The target is a helix-turn-helix domain-containing protein from Eubacteriales.

Target sequence: MNKYTPPDFETIQKANAGDFAAMQKLLAHYNAYIMFFATHNGVVNYVYAEEIKARLMKAVLKFDIDR

Starting antibody Fv, numbered sequentially along each chain (H: marks heavy-chain residues, L: light-chain residues, and target residues have no prefix): VH: QVQLVQSGAEVKKPGSSVKVSCKASGGTLSNYLIGWVRQAPGQGLEWVGSVLPILDLANYARKFQGRVTITADKSSNIAYMELTSLRFEDTAVYYCARAMEPDEGSGSGSYHGNMEVWGQGTTVTVSS VL: QSALTQPPSASGSPGQSVTISCTGTYNDVGSFDRVSWYQQHAGKVPKLMIFEVSKRPSGVPDRFSGSKSGNTASLTVSGLQAEDEADYYCSSLGDGPGSIVFGGGTKLTVL

The predicted pose of the binder on its target:
């Protein structure tokens, strides 16, 4: 059973730096939004869901955390 | 607490377009799902579409596909909905809303298109 | 557009319980916990009362409860008060990409 912990700034910083566990935590946090966009007529398009996840990972890695 | 403040009422002619703004204060829009819902006079709620600003990802209800554009300006904390080729039946109050934060601990198949914070609404009247 | 079916009206006296139904399909109601309920007083903005079938946002009294059985979700308002007089809408995932469908709404009258 996974205990949900909302992402904090430290988790965002680690994911920005490429930490795999921190990135997985962010992806898990946003999964409900990902599924919202990937679902058509109650059927999940998993190929598109993976594309959205990849976009999120790219956005997190490009984020300018020092700003 | 976050508040959503929408632009003022609009009176438009058929065939024209309208762009409604939705500015957040006391919180952010960029990392939340932002939805648009309309309500014609005496009628129920109708989904128009949504945007997730951090990804520049938007989707529209089938009825509005081709006539609506939903965007967000992350730097100004403002979301927009533009509806073109206006018709008399587009007369409605248009609401923006910010979804609940996602929660991994939700049950199987859950999603967070649940609109927790609502703007005050913008009345758009299409009249000759 | 797919429709969630609600009765157009419901009523009860103060102190009673009233249940409002929301009937859809296996894909929008039965299969997953995706149903939400919104309250809207006349001239006011909608307020989220229930999400994921039975969960209450902070600040919503526990006399508002939600459940489902088969393809029908239900909102129950117990200890009915005059202030509960409003329109109530259920919602779930819609049939288009990234969209929500709403029920037609139920006008709840407190007698």
């Amino acid at each position: 059973m996974n205990k949900y912990t909302p992402p904090d700034f430290e988790t965002i910083q680690k994911a920005n730096a490429g930490d795999f566990a921190a990135m997985q935590k962010l992806l898990a946090h946003y999964n409900a939004y990902i599924m919202f966009f990937a679902t058509h007529n109650g059927v999940v398009n998993y190929v598109y869901a993976e594309e959205i996840k990849a976009r999120l990972m790219k956005a997190v890695l490009k984020f300018d955390i020092d700003r | 607490q976050v508040q959503l403040v929408q632009s003022g009422a609009e009176v438009k002619k058929p065939g024209s377009s309208v762009k409604v703004s939705c500015k957040a204060s006391g919180g952010t829009l960029s990392n939340y799902l932002i939805g648009w819902v309309r309500q014609a006079p005496g009628q129920g709620l109708e989904w128009v579409g949504s945007v997730l600003p951090i990804l520049d990802l938007a989707n529209y209800a089938r009825k509005f596909q081709g006539r609506v554009t939903i965007t967000a300006d992350k730097s100004s904390n403002i979301a927009y909905m533009e509806l073109t080729s206006l018709r008399f039946e587009d007369t409605a109050v248009y609401y923006c809303a910010r979804a609940m934060e996602p929660d991994e601990g939700s049950g199987s198949g859950s999603y967070h298109g649940n609109m927790e914070v609502w703007g005050q609404g913008t009345t758009v009247t299409v009249s000759s | 557009q797919s429709a969630l079916t609600q009765p157009p009206s419901a009523s009860g006296s103060p102190g009673q319980s009233v249940t409002i139904s929301c009937t859809g399909t296996y894909n929008d109601v039965g299969s997953f916990d995706r149903v939400s309920w919104y309250q809207q007083h006349a001239g006011k903005v909608p307020k989220l009362m229930i999400f994921e079938v039975s969960k209450r946002p902070s600040g919503v009294p526990d006399r508002f409860s939600g459940s489902k059985s088969g393809n029908t979700a239900s909102l129950t308002v117990s200890g009915l008060q005059a202030e509960d007089e409003a329109d109530y809408y259920c919602s779930s995932l819609g049939d288009g990409p990234g969209s929500i469908v709403f029920g037609g709404g139920t006008k709840l009258t407190v007698l």

All structures and effects described here are computational predictions for the binding interface, not measurements.

What happens when H:Leu52 changes to Pro and L:Ser99 to Thr? The leucine, in CDR-H2, packs against Tyr33 and Phe37, while the serine, in CDR-L3, grazes Phe36.

The variant ranks far worse than the start and cannot be placed reliably on the target. Proline may remove useful packing and distort the loop, though the two changes cannot be separated.

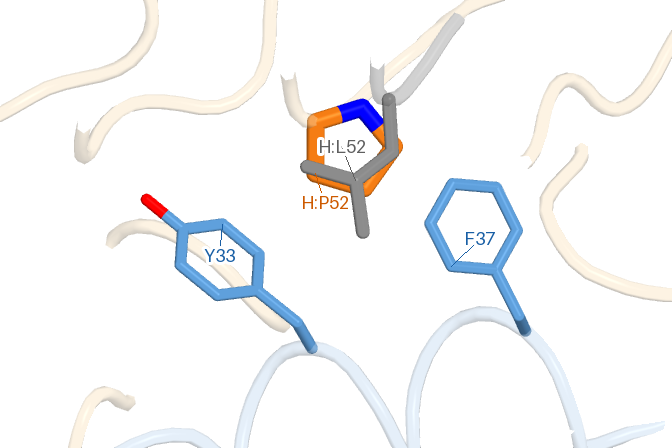
H:Leu52 to Pro beside Tyr33 and Phe37, with the old side chain gray, the new one orange and target residues blue. In every panel, a dashed line is a polar contact in that particular model; the description keeps to bonds found in a majority of the models.

How does the design fare with H:Glu104 to Phe and L:Asp95 to Leu? The CDR-H3 glutamate lies against Tyr4, and the CDR-L3 aspartate brushes Asn41.

The predicted effect is negative. Both changes replace a charge with a hydrophobic group, but the binding pose is too uncertain to show which matters.

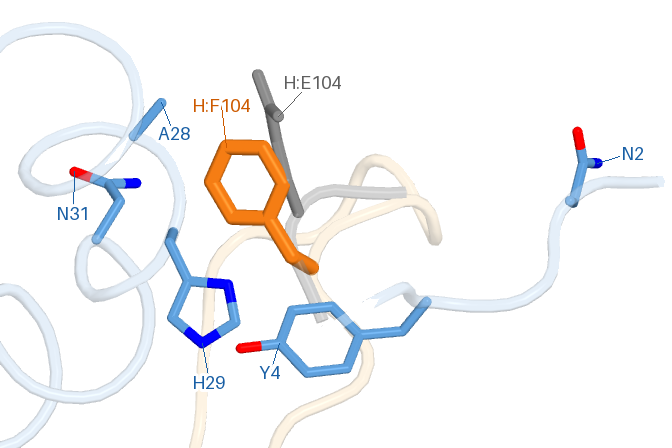
H:Glu104 to Phe near Tyr4, Ala28 and His29.

What about H:Pro102 to Arg with H:Asp103 to Met? In CDR-H3, the proline packs on His29, Tyr30 and Tyr33 and hydrogen-bonds to Tyr4 through its backbone. The aspartate also rests on Tyr4.

This pair is predicted to bind far worse, and no dependable pose emerges. A long, charged arginine plausibly fits badly where a compact ring sat among aromatic side chains, although methionine may contribute.

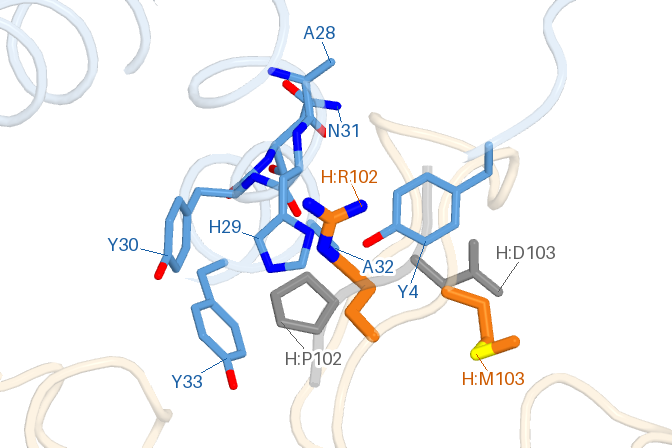
H:Pro102 to Arg and H:Asp103 to Met, laid onto the earlier pose near Tyr4, His29, Tyr30 and Tyr33.

What follows from H:Leu57 to Trp and L:Ile100 to Val? The CDR-H2 leucine contacts Phe37 and Ile52, and the CDR-L3 isoleucine contacts Phe36.

The variant ranks far worse. Its placement is uncertain, but crowding by tryptophan seems a likelier cause than the modest shortening of isoleucine.

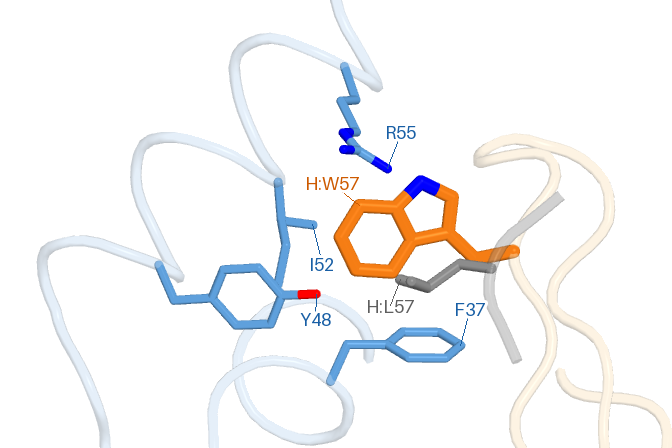
H:Leu57 to Trp among Phe37, Tyr48, Ile52 and Arg55.

How do L:Ser99 to Asp and L:Ile100 to Thr compare? The serine only skims Phe36, while the isoleucine packs against it.

The ranking is about the same, so the start remains the best design so far. Neither new residue keeps a steady target contact, and L:Leu93 loses its packing on Thr39. These light-chain contacts appear to contribute little.

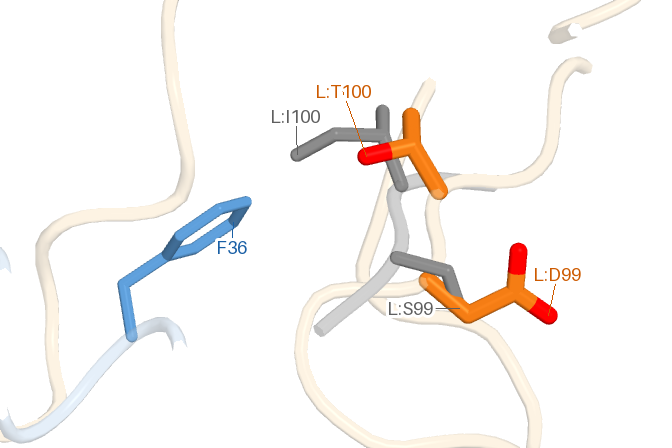
L:Ser99 to Asp and L:Ile100 to Thr beside Phe36.

What is the effect of H:Leu55 to Val with H:Asp103 to Ser? The CDR-H2 leucine packs on Arg55 and Leu56 in a target helix, and the aspartate lies against Tyr4.

The variant ranks better and becomes the best design so far, carrying both changes forward. Valine keeps the packing and adds a backbone hydrogen bond to Arg55, while serine only grazes Tyr4. H:Leu57 shifts from Ile52 toward Tyr48 and Arg55. The gain could come from a better seated CDR-H2, from removing a charge beside Tyr4, or from both.

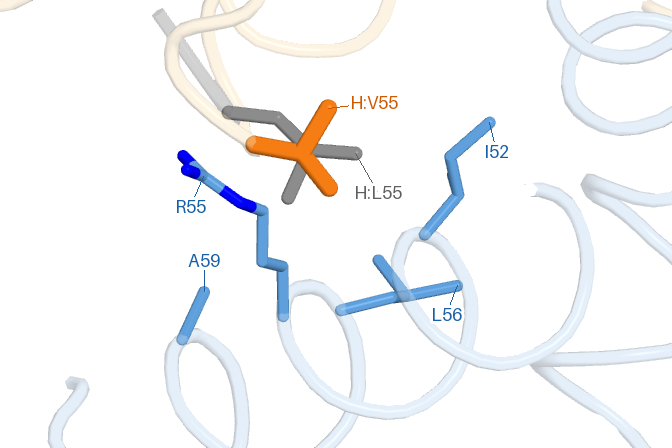
H:Leu55 to Val near Ile52, Arg55, Leu56 and Ala59.

What if H:Leu57 becomes Phe and L:Asp95 becomes Ala? The leucine now touches Phe37, Tyr48 and Arg55, and the aspartate has a backbone hydrogen bond with His40.

Together they are predicted to bind worse. Phenylalanine keeps Phe37 and Arg55 but trades Tyr48 for Ile52, while alanine forms a backbone-to-backbone hydrogen bond with Asn41. Given the earlier tryptophan result, a rigid ring may fit poorly at H:57, though neither ring is tested alone.

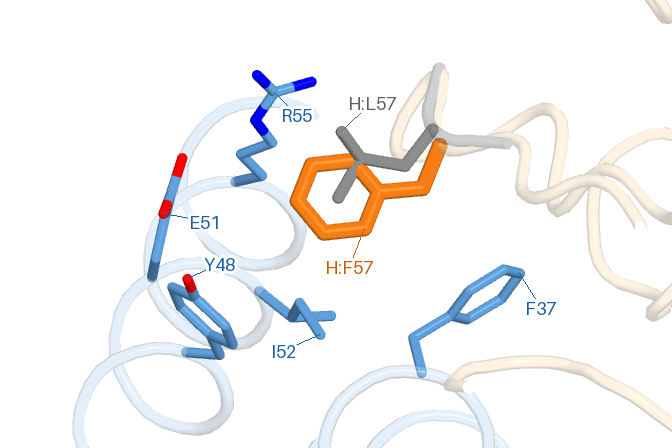
H:Leu57 to Phe near Phe37, Tyr48, Ile52 and Arg55.

What does H:Glu101 to Pro do on its own? This CDR-H3 glutamate packs against His29.

The predicted effect is negative. Proline contacts Tyr4 and Thr5 instead, and H:Pro102 gains Ala32, but H:Met100 loses its backbone hydrogen bond to Tyr33. H:Leu57 also slides from Tyr48 and Arg55 back to Ile52. A second consecutive proline may constrain the loop enough to shift the wider interface.

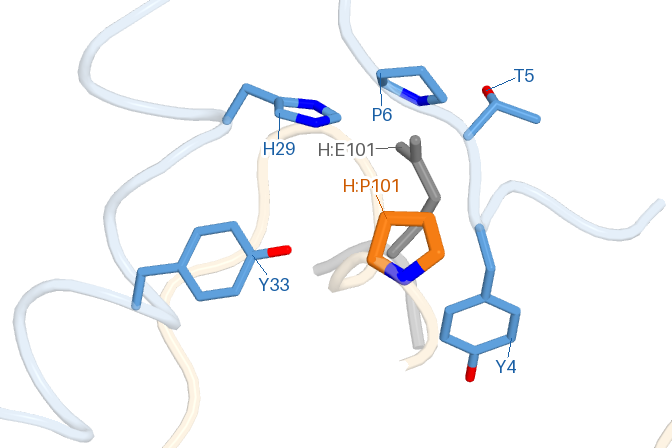
H:Glu101 to Pro near Tyr4, Thr5, His29 and Tyr33.

And H:Gly113 to Val? This CDR-H3 glycine has no side chain and makes only glancing contact with Phe36.

The variant is predicted to bind better, and the change is kept in the best design so far. Valine packs on both Tyr33 and Phe36, probably filling a gap beside their rings with a compact hydrophobic group. H:Asn59 also gains a hydrogen bond to the Phe37 backbone, and H:Tyr111 reaches Val44.

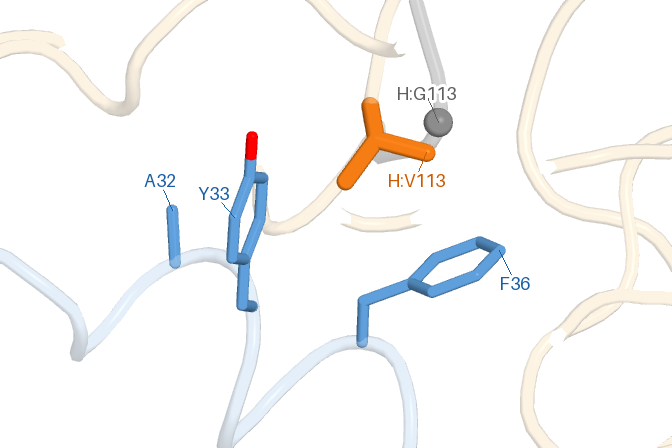
H:Gly113 to Val beside Ala32, Tyr33 and Phe36.

How does H:Glu101 to Pro fare alongside H:Glu104 to Tyr? Here H:Glu101 packs on Pro6 and His29 and hydrogen-bonds to the histidine, while H:Glu104 just brushes Lys3.

The predicted effect is neutral, and neither change is kept. Tyrosine lies along Asn2, Lys3 and Tyr4, hydrogen-bonding to the backbone of the first two. Proline touches Tyr4, but H:Met100 and L:Phe51 lose that residue. The tyrosine's contacts may offset the cost of proline.

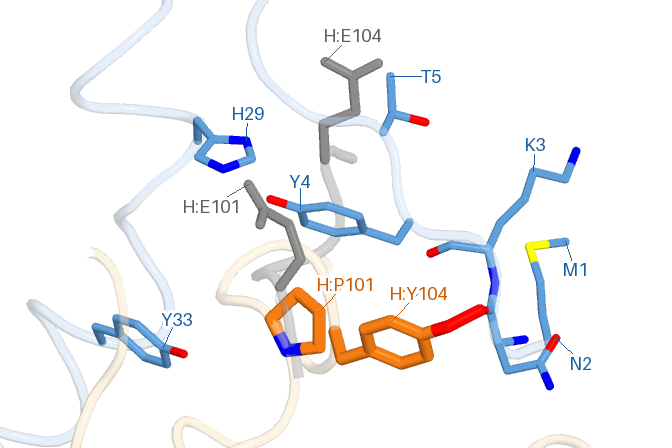
H:Glu101 to Pro and H:Glu104 to Tyr near Asn2, Lys3, Tyr4 and His29.

What comes of L:Lys55 to Tyr with L:Asp95 to Arg? The CDR-L2 lysine sits near the target's Lys3, which is also positive, and the aspartate lightly touches His40 and Asn41.

This variant ranks better, and both changes join the best design so far. Tyrosine grazes Met1, and arginine makes a backbone-to-backbone hydrogen bond with Asn41. L:Glu52 gains a hydrogen bond to Tyr4, H:Glu101 reaches Thr5, and H:Glu104 meets Ala28. Relief of charge repulsion is a plausible reason, though it is not isolated. The Asn41 bond is a weaker explanation, since alanine also makes it in a variant that ranks worse.

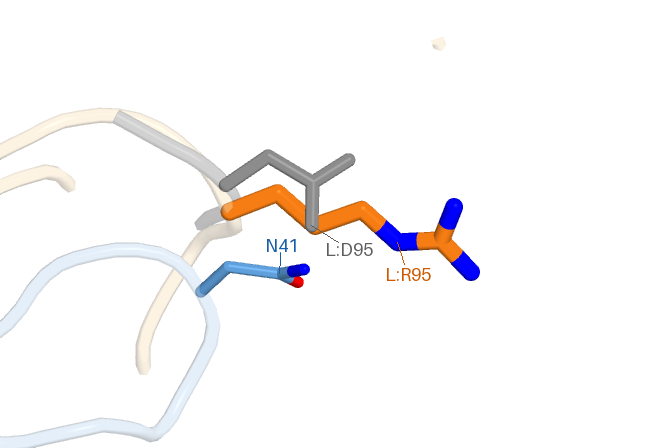
L:Asp95 to Arg beside Asn41.

What happens with H:Leu33 to Trp and L:Gly96 to Leu? The CDR-H1 leucine packs on Tyr33, Phe36 and Phe37, and the CDR-L3 glycine skims Thr39, His40 and Asn41.

The predicted effect is strongly negative, with no trustworthy pose. Tryptophan is probably too large for the space among these rings, although replacing the flexible glycine could also matter.

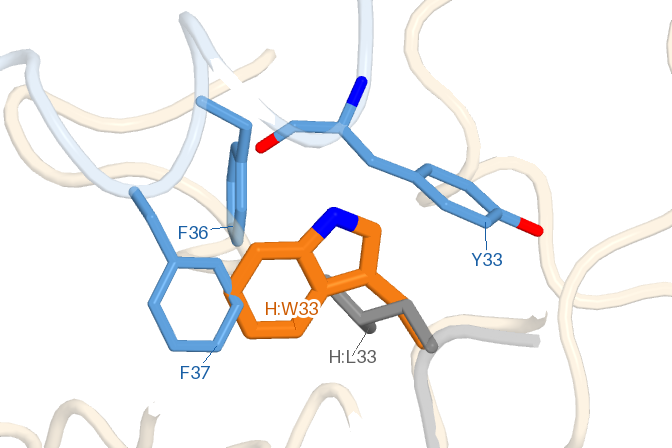
H:Leu33 to Trp, laid onto the earlier pose beside Tyr33, Phe36 and Phe37.

What about H:Leu52 to Ala alone? The leucine still lies against Tyr33 and Phe37.

The variant is predicted to bind far worse. Alanine touches Phe37 but no longer reaches Tyr33. H:Asn31 loses its hydrogen bond to Tyr30, H:Ile54 its packing on Ala59, and H:Val55 its packing on Arg55. New backbone hydrogen bonds from H:Leu33 to Tyr33 and L:Gly98 to Phe36 do not compensate. Leucine's bulk appears to anchor this region, which also fits the proline result.

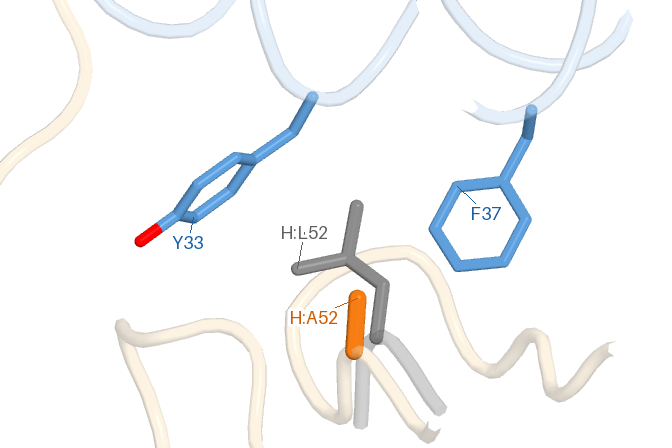
H:Leu52 to Ala beside Tyr33 and Phe37.

How does the design respond to H:Val55 back to Leu with L:Gly96 to Arg? The valine packs on Arg55 and Leu56 and has a backbone hydrogen bond to Arg55. The glycine lightly contacts Thr39, His40 and Asn41.

The ranking holds about level, and neither change is adopted. Leucine reproduces valine's contacts, and arginine only brushes Thr39 and His40, while some surrounding hydrogen bonds are exchanged. Either aliphatic residue seems acceptable at H:55, so valine may not explain the earlier gain.

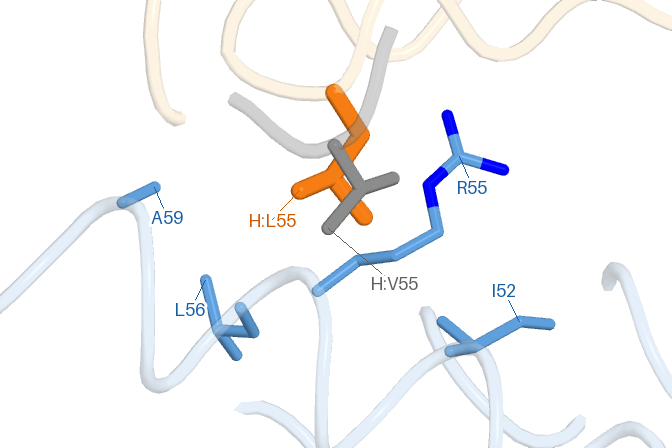
H:Val55 to Leu near Ile52, Arg55 and Leu56.

What if H:Val55 becomes Phe and H:Ser103 becomes Ala? The valine sits against Arg55 and Leu56, and the serine now packs on Tyr4.

This pair ranks worse. Phenylalanine keeps the backbone bond to Arg55 and packs on Tyr30, Ile34, Ile52 and Leu56. Alanine leaves Tyr4 and only grazes Lys3, Ala28 and His29. Hydrogen bonds from H:Asn31 to Tyr30 and H:Asn59 to Phe37 disappear, while light-chain backbone bonding shifts. The ring may displace its neighbors, or losing serine may be the cost.

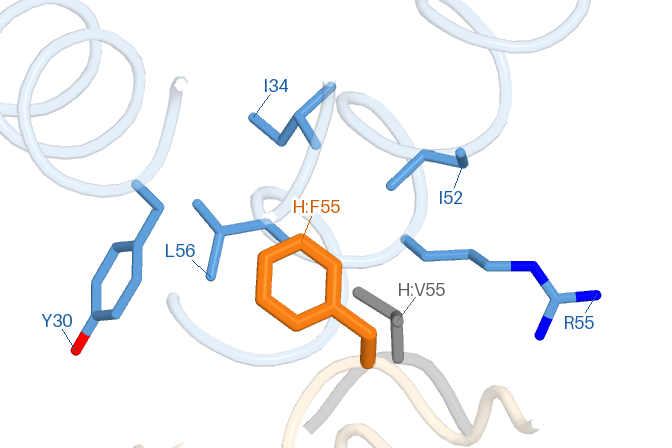
H:Val55 to Phe among Tyr30, Ile34, Ile52, Arg55 and Leu56.

What is the result of H:Asp56 to Glu with H:Leu57 to Met? In CDR-H2, the aspartate has a backbone hydrogen bond with Arg55, and the leucine packs on Phe37, Tyr48, Ile52 and Arg55.

The variant is predicted to bind about equally well and is not carried forward. Both new residues preserve those contacts, although H:Asn59 loses its bond to Phe37 and L:Gly98 switches from Thr39 to Phe36. Flexible methionine can apparently follow the surface that leucine fits.

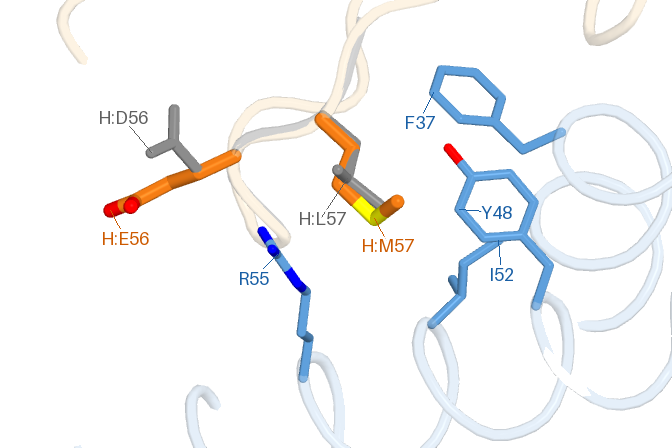
H:Asp56 to Glu and H:Leu57 to Met near Phe37, Tyr48, Ile52 and Arg55.

The best design overall ranks far better than the start and has a confidently predicted interface. It combines H:Leu55 to Val, H:Asp103 to Ser, H:Gly113 to Val, L:Lys55 to Tyr and L:Asp95 to Arg.

Final sequence: VH: QVQLVQSGAEVKKPGSSVKVSCKASGGTLSNYLIGWVRQAPGQGLEWVGSVLPIVDLANYARKFQGRVTITADKSSNIAYMELTSLRFEDTAVYYCARAMEPSEGSGSGSYHVNMEVWGQGTTVTVSS VL: QSALTQPPSASGSPGQSVTISCTGTYNDVGSFDRVSWYQQHAGKVPKLMIFEVSYRPSGVPDRFSGSKSGNTASLTVSGLQAEDEADYYCSSLGRGPGSIVFGGGTKLTVL

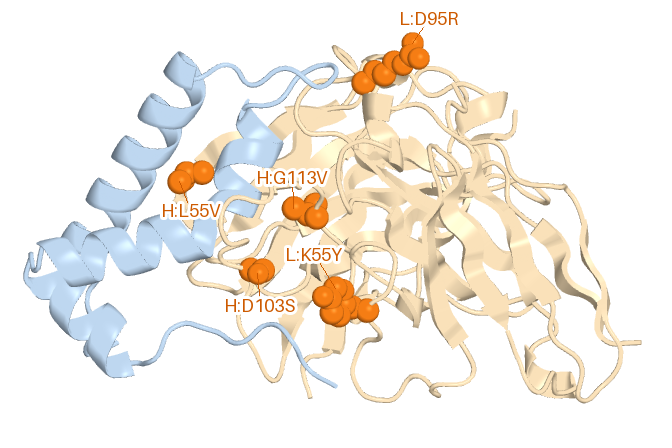
The final complex, with the target pale blue, the binder pale orange and side chains that differ from the start as orange spheres.

The predictions favor well-fitted aliphatic side chains against the target's helical Tyr33, Phe36 and Phe37. Leucine at H:52 and valine at H:113 have the clearest support, from single changes. Paired changes also argue for keeping H:Leu33, and H:Pro102 against His29, Tyr30 and Tyr33. Along the helix bearing Arg55, the predictions favor valine or leucine at H:55 and leucine or methionine at H:57.

Near the target's N-terminus, they favor glutamate at H:101 beside His29 and are consistent with serine at H:103 and an uncharged residue at L:55. Contacts from L:99 and L:100 appear dispensable. The changes to avoid are shrinking H:52, proline alone at H:101 and, less certainly, aromatic rings at H:33, H:55 or H:57.